Mutating a minibinder against a Halorientalis rhodanese-related sulfurtransferase

The starting design is a helical minibinder of 80 residues, modelled with its first two helices and a loop against the target, a rhodanese-related sulfurtransferase from Halorientalis (possibly a single domain of it). All structures and changes in binding here come from computation, not measurement.

Starting design: SEEERRIRELEEMIHRGFDRIDELHRNNPGIPKSRLKRLNITLAKFFDALYARSDPDYMGDYEDEEFDPEALEAFERALQ

Target: MSNTDIEAVEVARRLETDDAAELFVLDVRKERDYAQRRIPESTNVPVYEDLLQYDYSGLENHLDELPENEEIAVVCKAGVTSARAAEFLRAQGFEAKSVRNGMHAWGRVDHDMQ

Predicted complex (target, then binder):
């Protein structure tokens, strides 16, 4: 586990404790996927297809909406495009990590907590 | 379980493929972005097929095809 990833179980823990306001969850998936199922309190910036071709212009246009003083957990379906987004955000000066294995991992954690 | 271990192994293989595409991008500024996108979509299809079979709640973009681990291994080798 690298310092650039965060586990879905840790995201769930952070969202359930007093320090939930210190974690900003950024979902880079398509709008329809976000609308159907999402991590509670997350924000959607739908740049999936841009990230497949290493185009960060869409994400760059949203930087002023992101917290400079909070940890950002970036999520996608399986952890690939979110890793690219998190790397870009770190180059911009943000404290960004990718949710390892994405919403697939989140779905299993969320189900197990029921 | 043995099934969970196999799924993790296949996940890791797909992730290695994406890492290799990242390396191609970093090391080869002349590769057209449209070609990189096609490589990425090819691997994304393997994730969708893998997860559609192992996670009934999973909603993928490319669910039309069955997972073929031999094709994945060949694709990964070709990326070397």
């Amino acid at each position: 586990m690298s310092n650039t990833d965060i586990e879905a179980v840790e995201v769930a823990r952070r969202l359930e404790t007093d320090d939930a306001a210190e974690l900003f969850v950024l979902d880079v998936r398509k709008e329809r996927d976000y609308a159907q199922r999402r991590i509670p309190e997350s924000t959607n910036v739908p740049v999936y297809e841009d990230l497949l071709q290493y185009d960060y212009s869409g994400l760059e246009n949203h930087l002023d909406e992101l917290p400079e003083n909070e940890e950002i957990a970036v999520v996608c379906k399986a952890g690939v495009t979110s890793a690219r987004a998190a790397e870009f955000l770190r180059a911009q000066g943000f404290e960004a990590k990718s949710v390892r294995n994405g919403m697939h991992a989140w779905g299993r954690v969320d189900h197990d907590m029921q | 379980s043995e099934e969970e271990r196999r799924i993790r192994e296949l996940e890791e293989m797909i992730h290695r493929g994406f890492d290799r595409i990242d390396e191609l991008h970093r090391n080869n500024p002349g590769i057209p972005k449209s070609r990189l996108k096609r490589l990425n979509i090819t691997l994304a299809k393997f994730f969708d097929a893998l997860y559609a079979r192992s996670d009934p709640d999973y909603m993928g973009d490319y669910e039309d095809e069955e997972f073929d681990p031999e094709a994945l291994e060949a694709f990964e080798r070709a990326l070397q």

On binder helix 1, His15 hydrogen-bonds to target Asn101, Phe18 rests against target Val80, and Asp22 engages target Tyr54 and Arg84. Helix 2 runs from Leu36, beside target Tyr54, to Tyr51, beside target His104. In the binder's loop, Asp61 pairs with target Lys30 and Lys77.

Mutations are always in the binder. Each mutant is built from and compared with the reference, the best design so far.

1. Do D22V, K33H and D55E together improve or worsen predicted binding? Result: They worsen it greatly. In the reference, Asp22 hydrogen-bonds to target Tyr54 and forms a salt bridge with target Arg84, neither of which a valine side chain can do. Binder Lys33 grazes target Gln53 and Tyr54, and binder Asp55 bonds to target His104. The mutant cannot be placed reliably, so the blame cannot be divided.

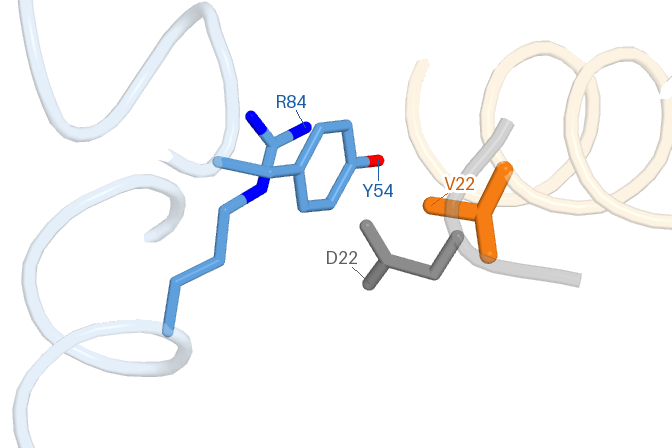
Close-up of D22V with target Tyr54 and Arg84, with the old side chain gray, the new one orange and target residues blue. Only one of the repeated predictions is pictured each time, with dashes for its possible hydrogen bonds; some don't hold up in repeat predictions, and the text doesn't count them.

2. Would D57E compromise the binder's predicted hold? Result: Unlikely; it probably stays the same. The binder's loop residue Asp57 only brushes target Arg37, whereas the longer glutamate forms a salt bridge with it. Competition from water may explain why that pairing adds so little.

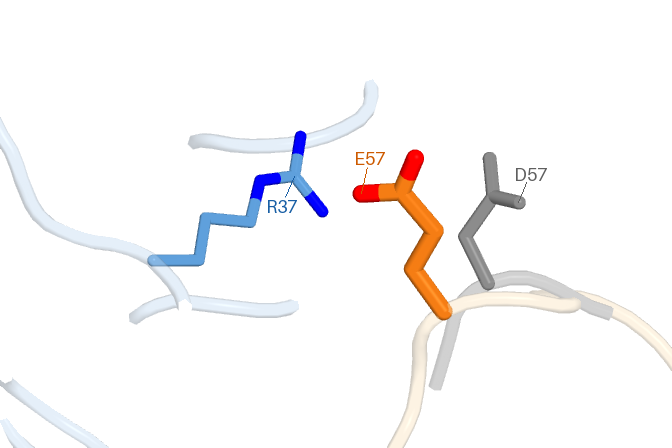
Close-up of D57E with target Arg37.

3. After K37Y, how well is the binder expected to bind? Result: About as well as before. Lys37 on binder helix 2 lies against target Gln53. Tyrosine keeps that contact, adds target Leu52 and hydrogen-bonds to target Glu49, while binder Asp48 gains a salt bridge to target Lys77. The extra contacts bring no clear benefit.

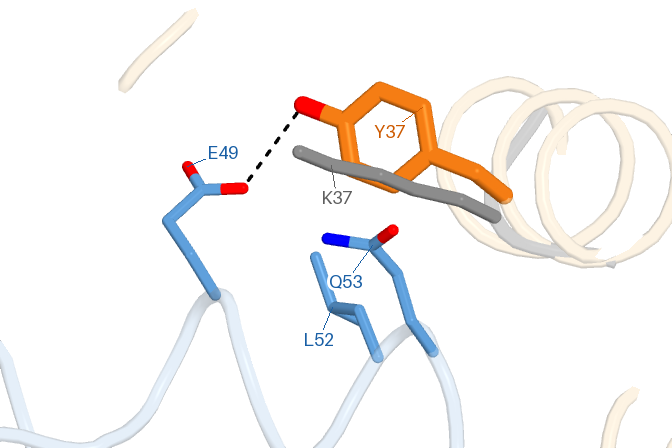
Close-up of K37Y with target Glu49, Leu52 and Gln53.

4. Is predicted binding better after F18V, or not? Result: Not better; essentially unchanged. Valine on binder helix 1 still meets target Val80, and binder Phe47 now reaches it too, although binder Asp22 loses its backbone hydrogen bond with target Tyr54. A smaller nonpolar side chain appears to suffice here.

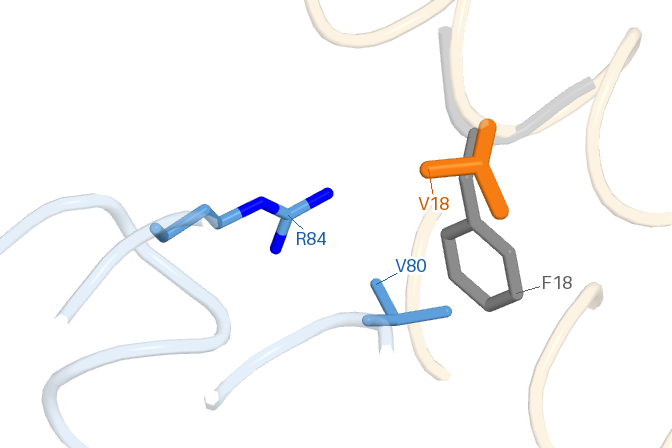
Close-up of F18V with target Val80 and Arg84.

5. Do I21R, Y51R and D55G raise or lower predicted affinity? Result: They lower it sharply. In the reference, Ile21 sits at the edge of target Tyr54, while Tyr51 and Asp55 both contact target His104. The mutations add positive charge and a flexible glycine, but no dependable binding arrangement emerges to show which matters.

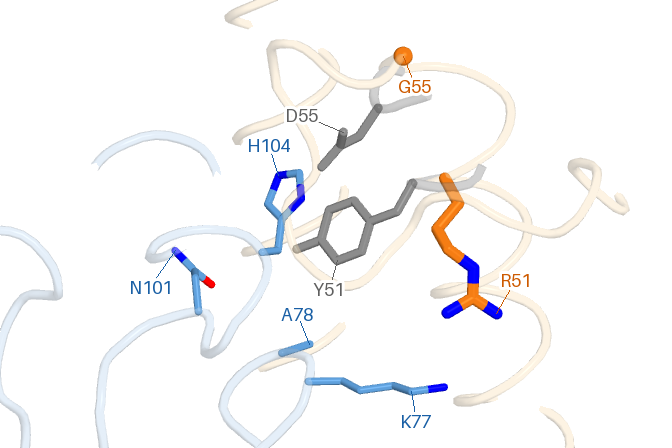
Close-up of Y51R and D55G, laid onto the earlier design's pose, with target Lys77, Ala78, Asn101 and His104.

6. Would E11D, F47W and D61F loosen the modelled grip? Result: Yes, they likely would. Binder position 11 gives up faint contacts with target Asn101 and His104, while Trp47 covers target Val80 as well as Ala78. Binder Phe61 leans on target Lys30 but cannot keep aspartate's salt bridges to it and target Lys77. Binder His15 and Met59 also lose hydrogen bonds. The lost charge pairing is a plausible cause, though it is not tested alone.

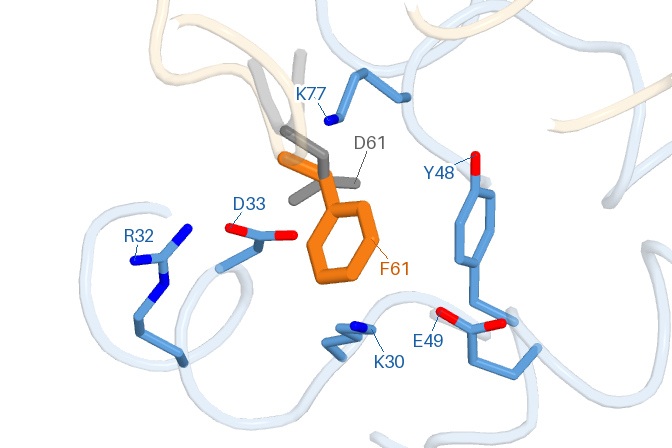
Close-up of D61F with target Lys30, Arg32, Asp33, Tyr48, Glu49 and Lys77.

7. With K33I, how does predicted binding compare? Result: It is much the same. On binder helix 2, isoleucine settles against target Gln53, which lysine only skims. Binder Asp48 gains a salt bridge to target Lys77, while binder Asp22 and Met59 lose backbone hydrogen bonds. Gains and losses may cancel.

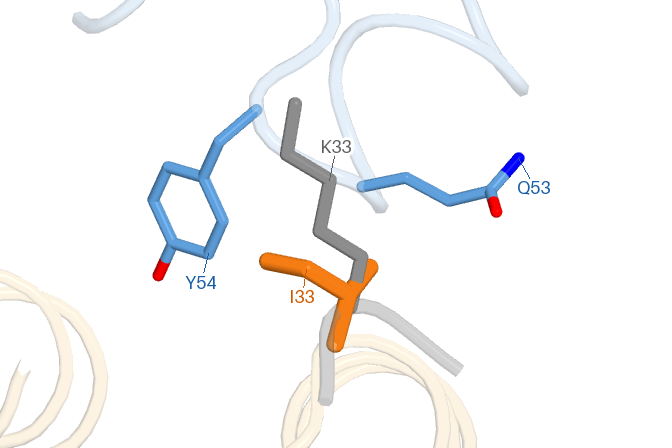
Close-up of K33I with target Gln53 and Tyr54.

8. Is computed binding better after H15T, I21W and K33L, or not? Result: No, it is far worse. Threonine shortens the binder side chain that bonds to target Asn101, tryptophan adds bulk near target Tyr54, and leucine replaces a peripheral lysine. The mutant has no trustworthy placement. Since position 33 accepts isoleucine, the helix 1 mutations are likelier suspects, but neither is isolated.

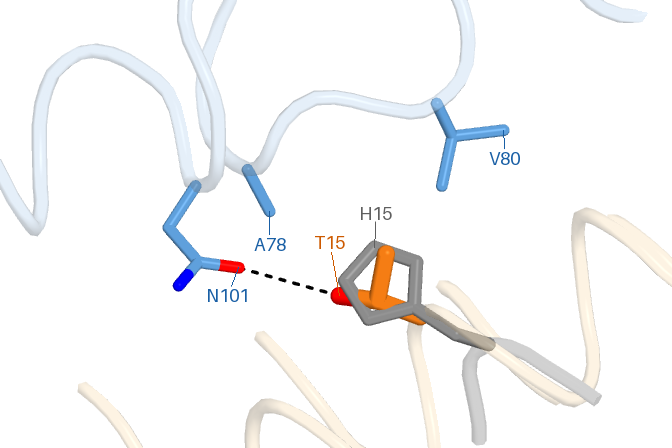
Close-up of H15T with target Ala78, Val80 and Asn101.

9. Does Y51H improve or worsen predicted binding? Result: It improves it. Histidine on binder helix 2 stays against target His104. Binder Phe47 now reaches target Lys77 and His104, and binder Asp48 pairs with that lysine. Meanwhile, binder His15 loses its bond to target Asn101, and binder Asp55 lets go of target His104. The smaller ring may let helix 2 seat more closely. This mutant becomes the reference.

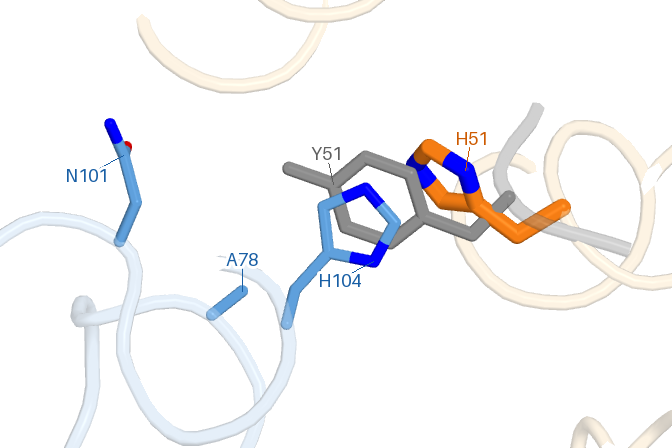
Close-up of Y51H with target Ala78, Asn101 and His104.

10. Would I41Y compromise the expected hold? Result: Yes, it likely would. At this position on binder helix 2, isoleucine and tyrosine alike make only glancing contact with target Leu52. The contacts do not explain the decline.

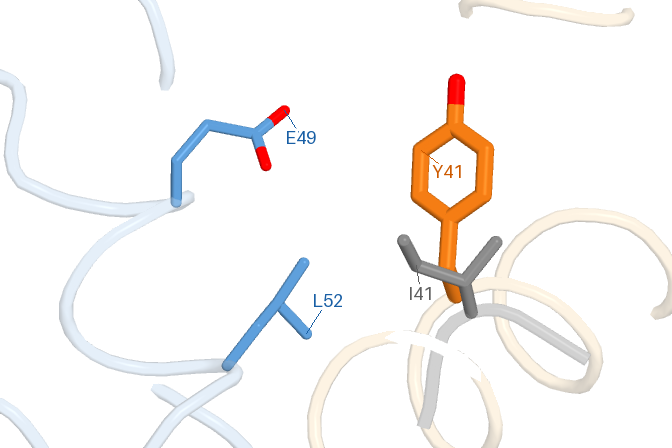
Close-up of I41Y with target Glu49 and Leu52.

11. After D22I, how well is the binder predicted to bind? Result: Far less well than before. The hydrogen bonds to target Tyr54 and the salt bridge to target Arg84 disappear, leaving isoleucine just within reach of the tyrosine. Binder Phe47 also slips off target Lys77. This single mutation suggests that the site needs aspartate's charge and hydrogen bonding, which fits the earlier mutant containing D22V.

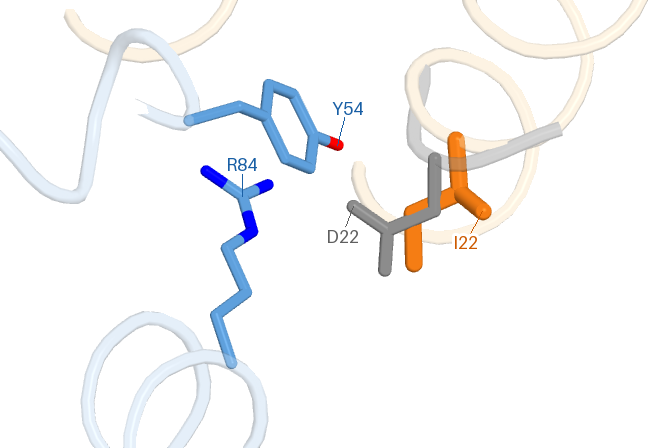
Close-up of D22I with target Tyr54 and Arg84.

12. Is modelled binding better after L36F, or not? Result: No, it is worse. Both side chains on binder helix 2 lie against target Tyr54. Binder His15 regains its bond to target Asn101, but binder Phe47 loses target Lys77. The larger ring may shift the helix, although the contacts leave this uncertain.

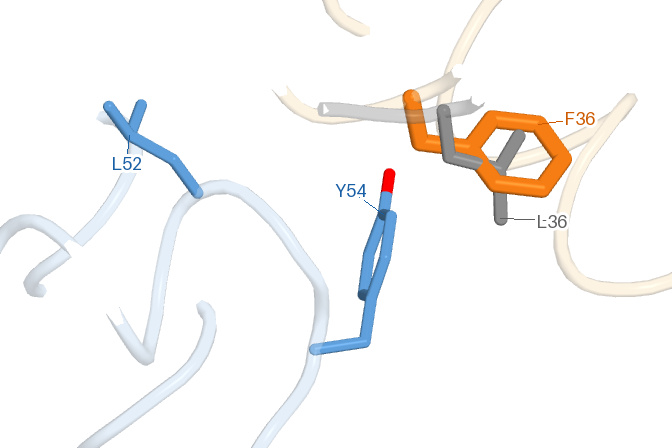
Close-up of L36F with target Leu52 and Tyr54.

13. Does H15Y strengthen or weaken predicted binding? Result: It strengthens it. In the reference, His15 on helix 1 only skirts target Ala78, Val80 and Asn101. Tyrosine nestles against the first two and hydrogen-bonds to both the Ala78 backbone and Asn101. A longer ring with a polar tip seems to suit this nonpolar patch and its polar rim. This mutant becomes the reference.

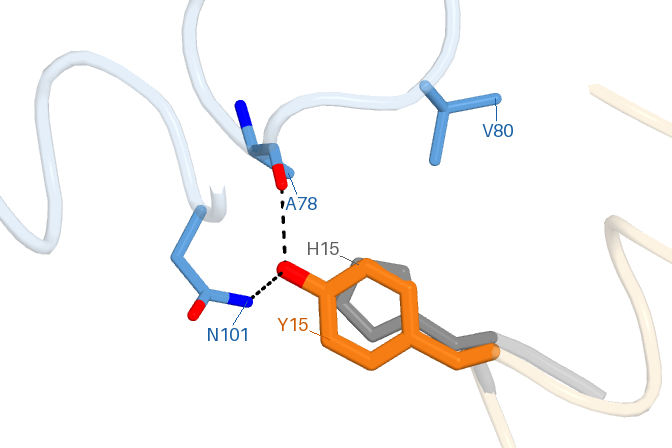
Close-up of H15Y with target Ala78, Val80 and Asn101.

14. Would D61E undermine the predicted hold? Result: Unlikely; it probably stays the same. The binder's Asp61 pairs with target Lys30, Arg32 and Lys77 but sits near the like-charged target Asp33. Glutamate keeps only the Lys30 salt bridge and escapes that repulsion, which may offset the losses.

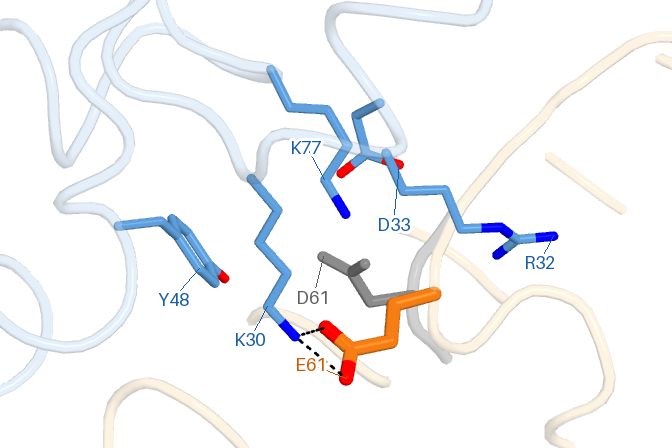
Close-up of D61E with target Lys30, Arg32, Asp33, Tyr48 and Lys77.

15. After E12A, how well is the binder expected to bind? Result: About as well as before. Neither glutamate nor alanine makes lasting contact with the target from this spot on binder helix 1, so removing the charge probably leaves the interface undisturbed.

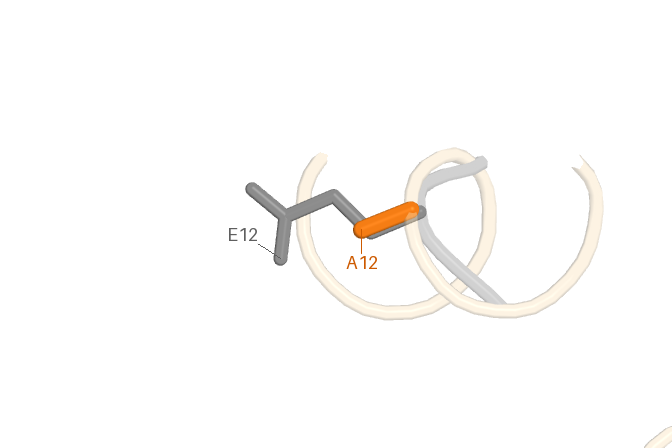
Close-up of E12A, with no target residue close enough to be drawn.

16. Is predicted binding better after R38E, F47Y and E76L, or not? Result: Better, yes. Binder Tyr47 keeps phenylalanine's contact with target Ala78 and can now hydrogen-bond to target His104. Binder Tyr58 also reaches that histidine, while binder Asp61 fits less snugly against target Lys30. Binder positions 38 and 76 stay off the interface. The new hydroxyl is a plausible contributor, but the credit belongs to the mutations jointly. This mutant becomes the reference.

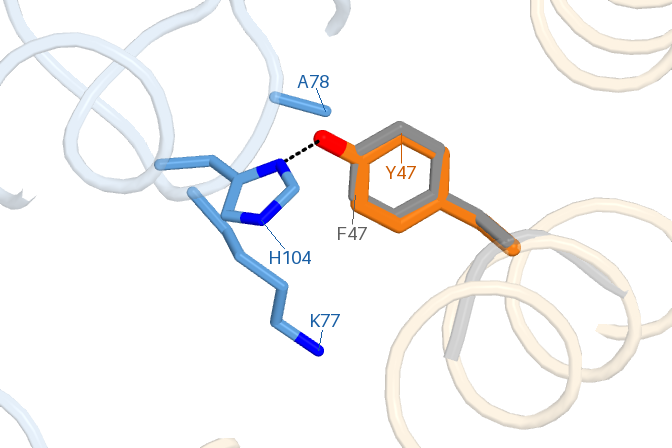
Close-up of F47Y with target Lys77, Ala78 and His104.

The best design overall carries H15Y, R38E, F47Y, Y51H and E76L. It is predicted to bind far better than the start, and its interface is modelled with confidence.

Final design: SEEERRIRELEEMIYRGFDRIDELHRNNPGIPKSRLKELNITLAKFYDALHARSDPDYMGDYEDEEFDPEALEAFLRALQ

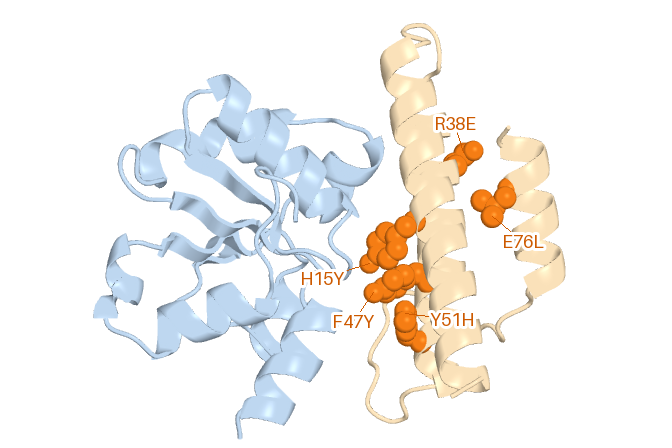
The whole final complex, with the target pale blue, the binder pale orange and side chains that differ from the start as orange spheres.

The predictions favor a polar anchor at target Tyr54 and Arg84, supplied by binder Asp22, with binder Asn40 bonding to target Arg84 and the target Leu52 backbone. Binder His25 and Leu36 flank that tyrosine. Around target Ala78, Val80, Asn101 and His104, they favor rings that can also hydrogen-bond: tyrosine at binder position 15, the compact histidine at 51 and, less certainly, tyrosine at 47. Binder position 18 can be a large or small nonpolar residue. Acidic side chains at binder positions 48 and 61 complement target Lys77 and Lys30, and either aspartate or glutamate serves at 61.

The same predictions argue against a nonpolar residue at binder position 22, against enlarging Leu36 or Ile41 to aromatic rings and, tentatively, against removing the charge at 61. The extra contacts tried at binder positions 33, 37 and 57 bring no clear predicted gain.